The target was a helix-turn-helix transcriptional regulator from Arthrobacter: MNENETPQKPAAVKVLTRSEVASILGIAPKTLANWHSTGIGPPAMRLHGLVRYDEADFIAWYKACKAAS

The starting binder was a nanobody (VHH): DVQLVESGGGLVQAGGSLRVSCAASGRISSIKYIGWFRQAPGKEREFVAAIRWSSGSTYYADSVKGRFTISRDSAKNTVYLQMNSLKPEDTAVYYCAAAELGSPLALHYYELFDYWGQGTQVTVSS

Folding the sequences together gives this model.
């Protein structure tokens, strides 16, 4: 805890890996990859050819899925 | 669909103890975790403790380990949080919450919990 810090920098954008998102959802990473390739599932981005998930976007996606069910 | 009702909050002196309860009703079969979050004024809800309903496995935030104990009574569908060695920093509204997601990683994301109780105030005076 940094009690003496000057005004804090903006929070770093948190990104999740495919494995992390799959673990949170309780599914295989291959299932999540298939969702991505078919245009469904959490919004994803490519960073240097790797698939990543913005944490806030992933949470919003999950909430939207629950509301629709 | 699932209802959670907290009870047992109140005012207690620093160093004291308090137990809060959460009675769950409705479609409990879909629930993987029941646990507790807390929210102090001006702060975001933070994870306190949870129990995995199928196994009884328990999970705690580092700030409460060794002081708080979560338990359940499966026959009553009730979860308890025993809070010992209370500090003024523990002052918060304590919320019972339930999650359908079964991953322990989800416990750190209050937004991923599906059902919430009304909250019960715990105030620890110095």
């Amino acid at each position: 805890m940094n009690e003496n810090e000057t005004p804090q920098k903006p929070a770093a954008v948190k990104v999740l890996t495919r494995s992390e998102v799959a673990s949170i959802l309780g599914i295989a990473p291959k299932t999540l990859a298939n969702w991505h390739s078919t245009g469904i599932g959490p919004p994803a981005m490519r960073l240097h050819g790797l698939v990543r998930y913005d944490e806030a976007d992933f949470i919003a996606w999950y909430k939207a899925c629950k509301a629709a069910s | 669909d699932v209802q959670l009702v907290e009870s047992g909050g109140g005012l207690v002196q620093a160093g004291g103890s308090l137990r809060v309860s959460c009675a769950a009703s409705g479609r409990i079969s879909s629930i993987k975790y029941i646990g507790w979050f807390r929210q102090a004024p001006g702060k975001e809800r933070e994870f306190v403790a949870a129990i995995r309903w199928s196994s009884g496995s328990t999970y705690y935030a580092d700030s409460v380990k060794g002081r708080f104990t979560i338990s359940r009574d499966s026959a009553k569908n009730t979860v308890y949080l025993q809070m010992n060695s209370l500090k003024p920093e523990d002052t918060a509204v304590y919320y019972c919450a339930a999650a359908e997601l079964g991953s322990p990683l989800a416990l750190h994301y209050y937004e991923l919990f599906d059902y919430w109780g009304q909250g019960t105030q715990v105030t620890v005076s110095s």

The site lay across the target's helices, where I24, L25, I59 and Y62 offered a hydrophobic surface bordered by polar S23, E55, K63 and K66. The nanobody reached it through its CDR3 loop. Residues are numbered sequentially along each chain, not by an antibody scheme, and every mutation is in the binder. All structures and outcomes here were computed, and none was confirmed by experiment.

## Variant 1: positions 100, 103 and 109

E100→Y + S103→G + Y109→V replaced a salt bridge to the target's K66, a hydrogen bond to its S23 backbone and another to its E55. The prediction flagged a loss of affinity. No reliable pose emerged, perhaps because three polar anchors went at once.

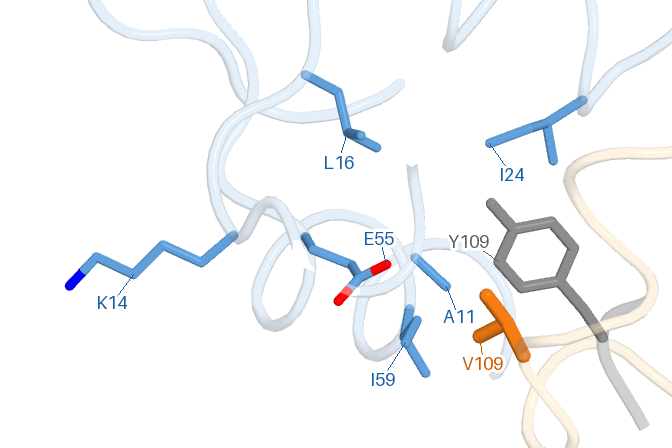
Y109→V near target L16, I24, E55 and I59, with the old side chain gray, the new one orange and the target blue. Only one of the repeated predictions is pictured each time, with dashes for its possible hydrogen bonds; the text counts only contacts that most of the models share.

## Variant 2: positions 100, 106 and 111

E100→M + A106→G + E111→D changed the K66 salt-bridge partner, an alanine without steady contact, and a glutamate lying against the target's I59 and K63. This variant was predicted to bind about as strongly as the running best, and was not kept.

In a shifted pose, M100 made no steady contact, G106 grazed I24, and D111 kept the packing while adding a backbone hydrogen bond to K66. Binder L101 left target L25 and Y62, but binder G102 formed a backbone hydrogen bond with I24. Gains and losses may have cancelled.

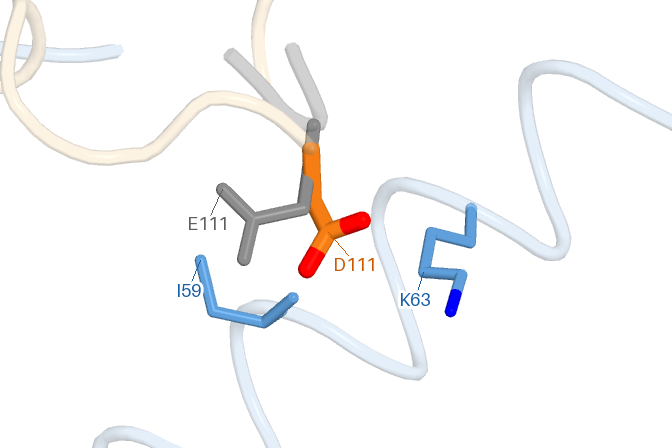
E111→D beside target I59 and K63.

## Variant 3: positions 101, 111 and 112

L101→M + E111→D + L112→Y altered that glutamate and two leucines. Both leucines rested on the target's Y62, and L101 also touched L25. The computed verdict was destabilizing, with no dependable pose. Since D111 had been tolerated in variant 2, the leucine replacements were the likelier cause.

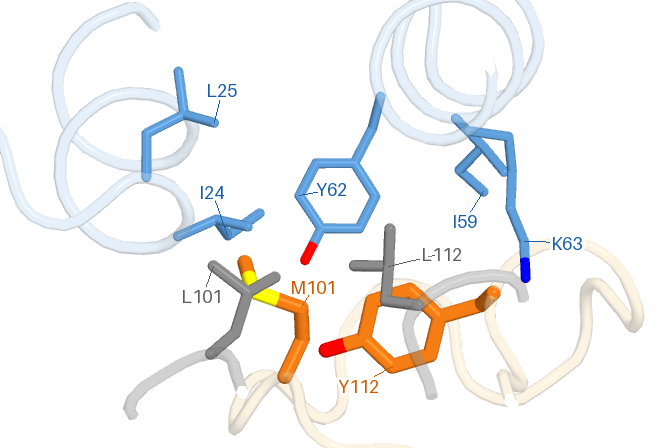
L112→Y and L101→M near target I24, L25, I59 and Y62.

## Variant 4: positions 101, 109 and 112

L101→F + Y109→V + L112→Q changed the same leucines and the tyrosine lying on the target's E55 and I59. Placed in the running best, these mutations shifted predicted binding unfavorably. The binder found no convincing placement, possibly because its hydrophobic contacts were reshaped together and one became polar.

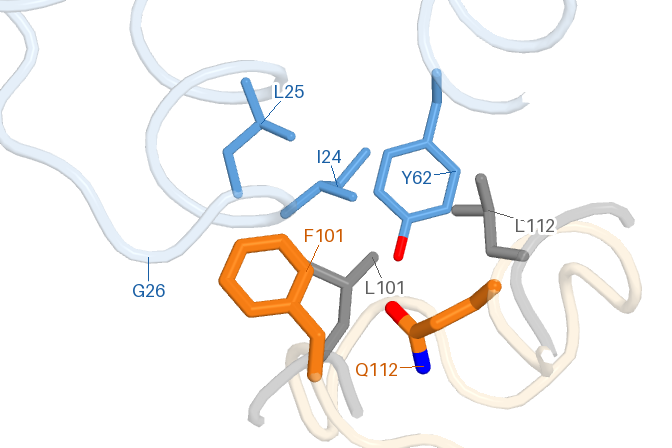
L101→F and L112→Q overlaid on the earlier pose, near target I24, L25 and Y62.

## Variant 5: position 103

S103→Y replaced a serine that touched the target's I24 and hydrogen-bonded to the S23 backbone. The change seemed to hurt predicted binding, and the pose became uncertain. A large ring probably fitted poorly where the loop ran so close to the helix.

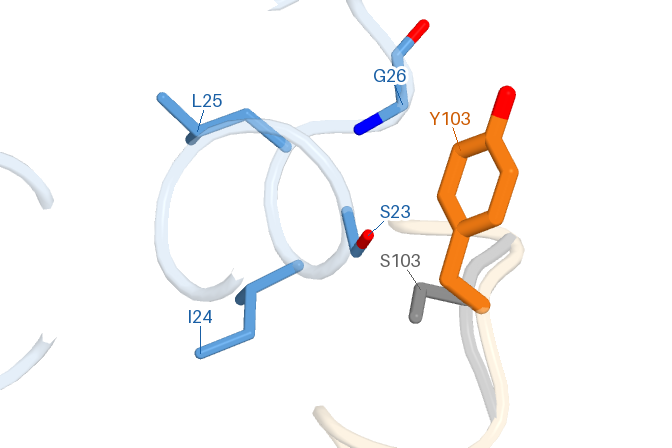
S103→Y overlaid on the earlier pose, beside target S23 through G26.

## Variant 6: positions 109, 111 and 113

Y109→F + E111→G + F113→G removed the hydroxyl bonded to the target's E55, the side chain on I59 and K63, and a ring without steady target contact. The target was expected to be bound worse than by the running best. No clear pose formed, and two new glycines may have left CDR3 too flexible.

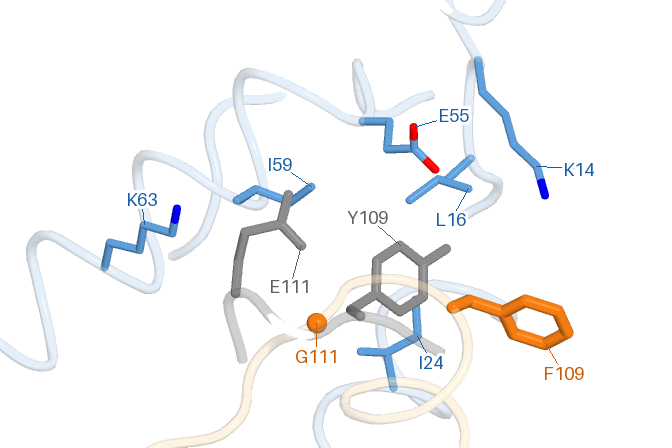
Y109→F and E111→G near target E55, I59 and K63.

## Variant 7: position 106

A106→P changed a CDR3 residue with no steady hold on the target. The prediction pointed to lower affinity, without a trustworthy pose. Proline restricts the backbone and lacks an amide hydrogen, so it may have distorted the loop.

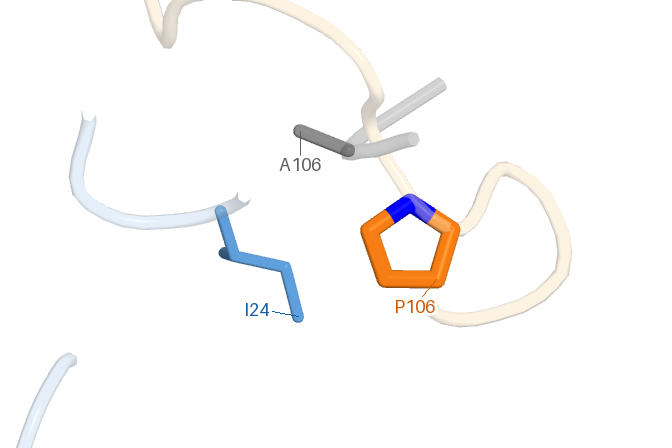
A106→P near target I24.

## Variant 8: positions 101, 109 and 114

L101→Y + Y109→R + D114→W replaced the contacts with the target's L25 and E55, plus an aspartate that hydrogen-bonded to Y62 and paired with K66. The modelled variant engaged the target less strongly than the running best. Its placement was unresolved, and added bulk or the missing negative charge could have been responsible.

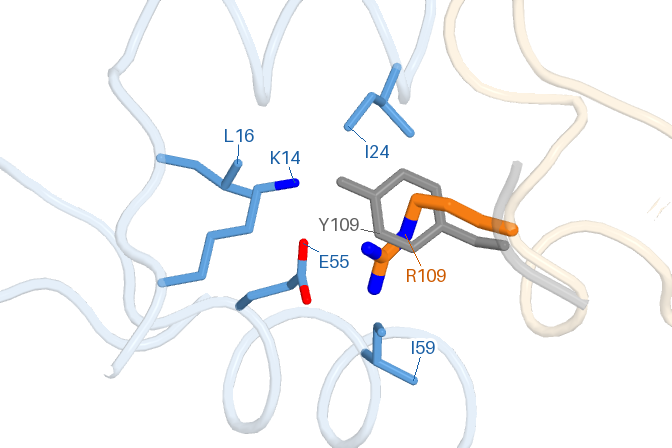
Y109→R overlaid on the earlier pose, near target L16, E55 and I59.

## Variant 9: positions 101, 103 and 111

L101→F + S103→H + E111→G changed residues touching the target's L25 and Y62, S23 and I24, and I59 and K63, respectively. The set was computed to destabilize binding and gave no reliable pose. Histidine may have crowded position 103 as tyrosine seemed to, though the other mutations could also have mattered.

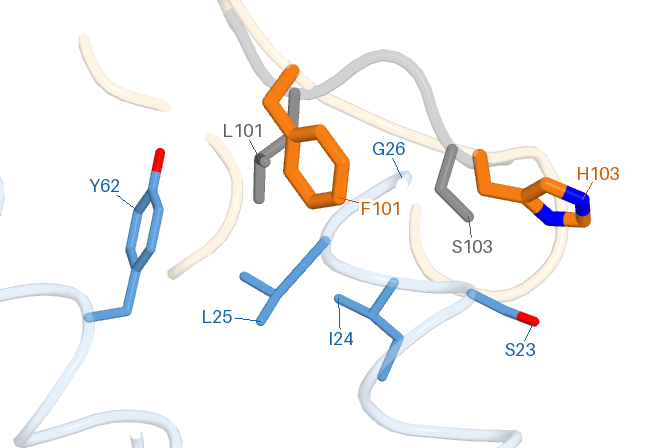
L101→F and S103→H overlaid on the earlier pose, near target S23, I24, L25 and Y62.

## Variant 10: position 112

L112→E swapped a leucine packed against the target's Y62 for an acid. Predicted binding moved unfavorably, and the complex lost its well-defined pose. Burying a charge against a hydrophobic surface was probably too costly, even with target lysines nearby.

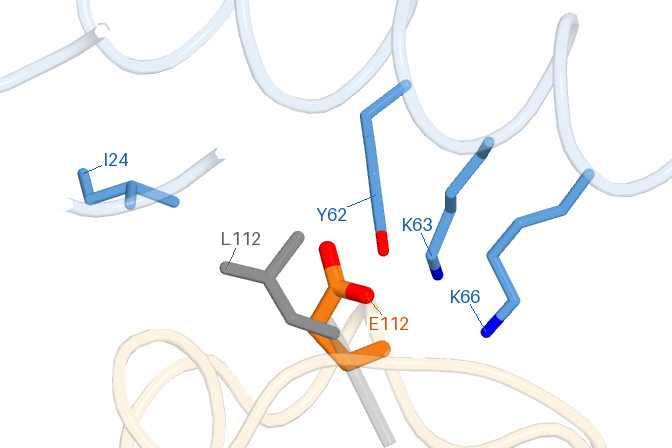
L112→E near target I24, Y62, K63 and K66.

## Variant 11: position 106

A106→V revisited the alanine that lacked steady target contact. The change seemed to help predicted binding, and this variant became the running best.

V106 made no steady contact either, and binder S103 lost its hydrogen bond to the S23 backbone, so contacts did not explain the gain. Valine may have steadied the loop in a shape that proline could not adopt.

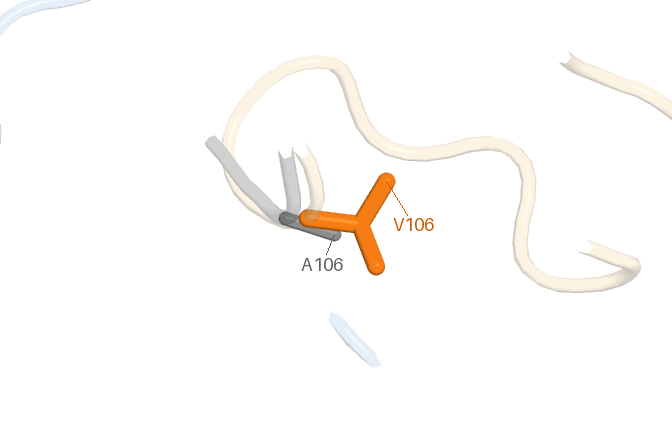
A106→V, with the old binder overlaid on the new pose and no target residue close enough to draw.

## Variant 12: positions 57, 59 and 101

S57→N + Y59→S + L101→I changed two CDR2 residues without steady contacts and a leucine resting on the target's Y62. The result was expected to bind worse than the running best.

I101 touched both I24 and Y62, while the CDR2 pair still made no steady contact. The contacts left the decline unexplained.

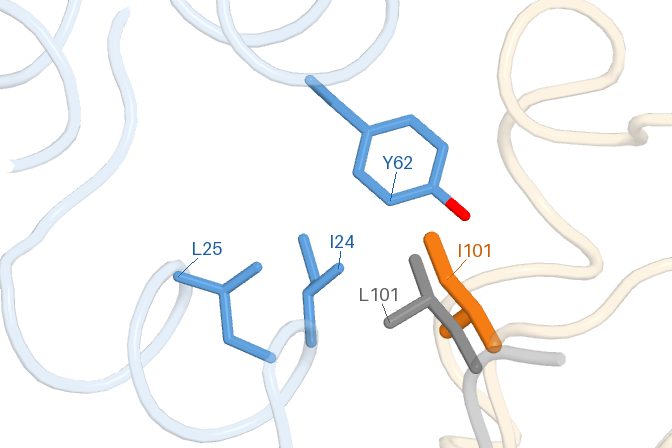
L101→I beside target I24, L25 and Y62.

## Variant 13: positions 103, 108 and 109

S103→D + H108→L + Y109→I replaced a serine on the target's I24, a histidine brushing T6 and P7, and the tyrosine bonded to E55. The prediction flagged an affinity gain, and all three mutations were carried forward.

The pose shifted. D103 hydrogen-bonded to S23 and lay against S23 and I24, while I109 packed on E55 and I59. L108 had no steady contact, and binder E111 left target K63. A short polar group and a compact hydrophobe plausibly suited these spots, but neither was tested alone.

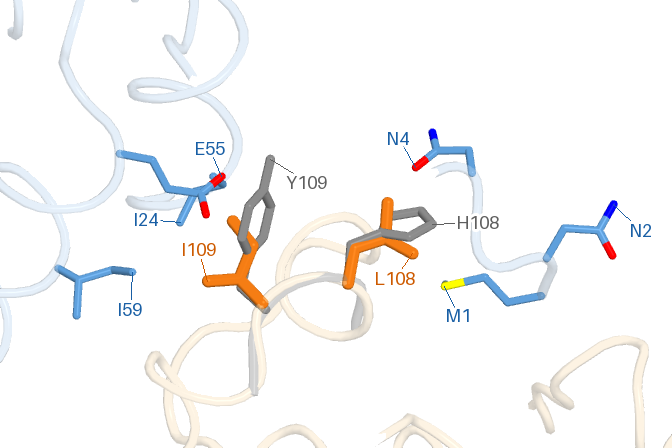
Y109→I and H108→L near target N4, I24, E55 and I59, with the old binder overlaid on the new pose.

## Variant 14: positions 107, 108 and 112

L107→Y + L108→F + L112→I changed two leucines without steady contacts and one now nestled among the target's F58, I59 and Y62. This variant was predicted to bind far less strongly than the running best, with no credible pose. Isoleucine branches closer to the backbone and may have fitted that cluster badly, although the new rings could share the blame.

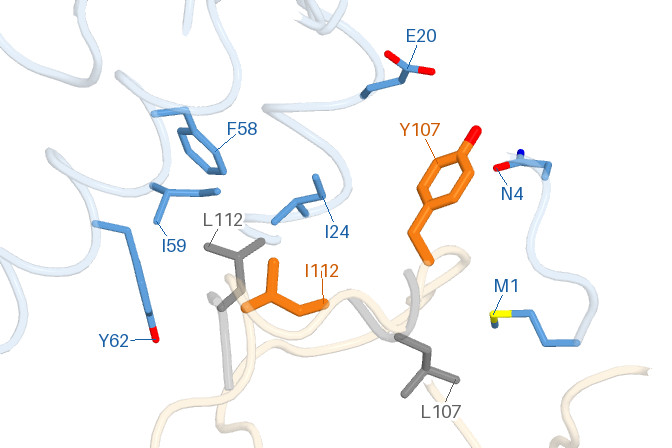
L107→Y and L112→I overlaid on the earlier pose, near target E20, I24, F58, I59 and Y62.

## Variant 15: positions 52, 107 and 110

R52→N + L107→F + Y110→W changed one CDR2 and two CDR3 residues, none in steady contact with the target. The computed verdict was stabilizing, and the variant became the running best.

F107 brushed the target's T6 and P7, while N52 and W110 made no steady contact. Binder I109 gained packing against target L16, suggesting that the loop had settled slightly differently.

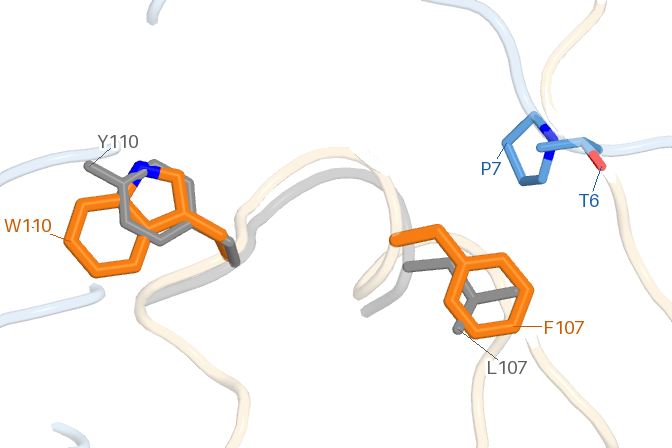
L107→F and Y110→W with target T6 and P7, the old binder overlaid on the new pose.

## Variant 16: positions 31, 55 and 57

I31→T + S55→G + S57→D changed a CDR1 residue without steady contact, a serine grazing the target's N2, and a serine hydrogen-bonded to N4. These mutations left predicted binding about where it was and were not kept.

T31 and G55 made no steady contact, and D57 touched N4 without the hydrogen bond. That bond probably contributed little.

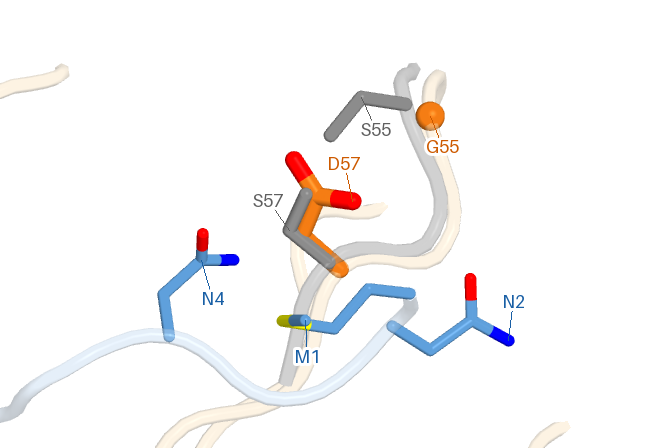
S57→D and S55→G near target M1, N2 and N4.

## Variant 17: positions 57, 105 and 114

S57→T + L105→I + D114→N changed the N4 partner, a leucine on the target's P7, E20 and I24, and the aspartate holding Y62 and K66. Together they seemed to hurt predicted binding badly.

T57 lost N4, I105 lost P7, and binder I109 lost L16. N114 kept its hydrogen bond to Y62 but lost the packing and the K66 salt bridge. Given variant 16, the CDR3 mutations were the stronger suspects.

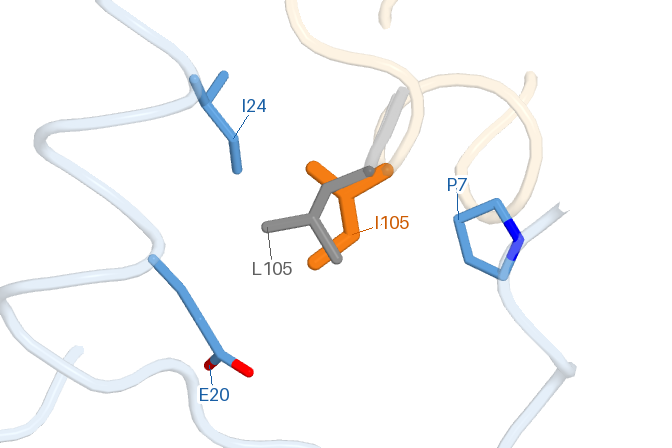
L105→I beside target P7, E20 and I24.

## What this target wants

The best design was variant 15, with a confidently modelled interface and far better predicted binding than the start. It carried R52→N + S103→D + A106→V + L107→F + H108→L + Y109→I + Y110→W: DVQLVESGGGLVQAGGSLRVSCAASGRISSIKYIGWFRQAPGKEREFVAAINWSSGSTYYADSVKGRFTISRDSAKNTVYLQMNSLKPEDTAVYYCAAAELGDPLVFLIWELFDYWGQGTQVTVSS

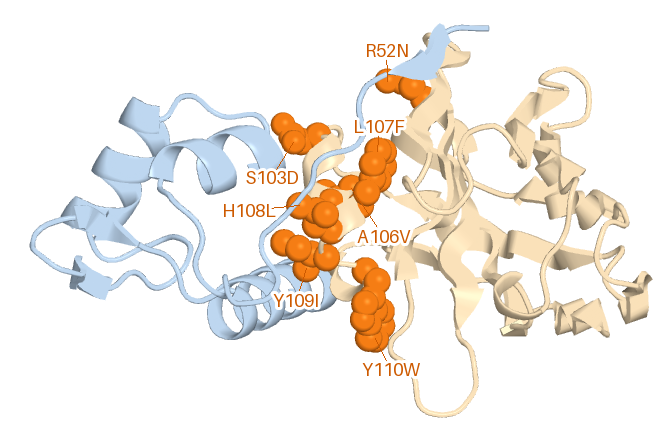
The final complex, with the target pale blue, the binder pale orange and the mutated side chains as orange spheres.

The predictions favor an aliphatic CDR3 core. In the final model, L101 covered the target's I24 and Y62, L105 met P7, E20 and I24, I109 reached L16, E55 and I59, and L112 sat among F58, I59 and Y62. Every variant replacing L101, L105 or L112 scored worse, though only L112→E was tested alone.

Around that core, they favor a small polar residue at 103 facing target S23, and an acid at 114 for Y62 and K66. E100 also paired with K66 but appeared more replaceable. The target's N-terminal stretch offered further contacts to binder P104, L108, CDR2 and nearby framework residues.

The models argue against a bulky ring at 103, a negative charge at 112 and proline at 106. They favor valine at 106, where a side chain mattered without steadily touching the target.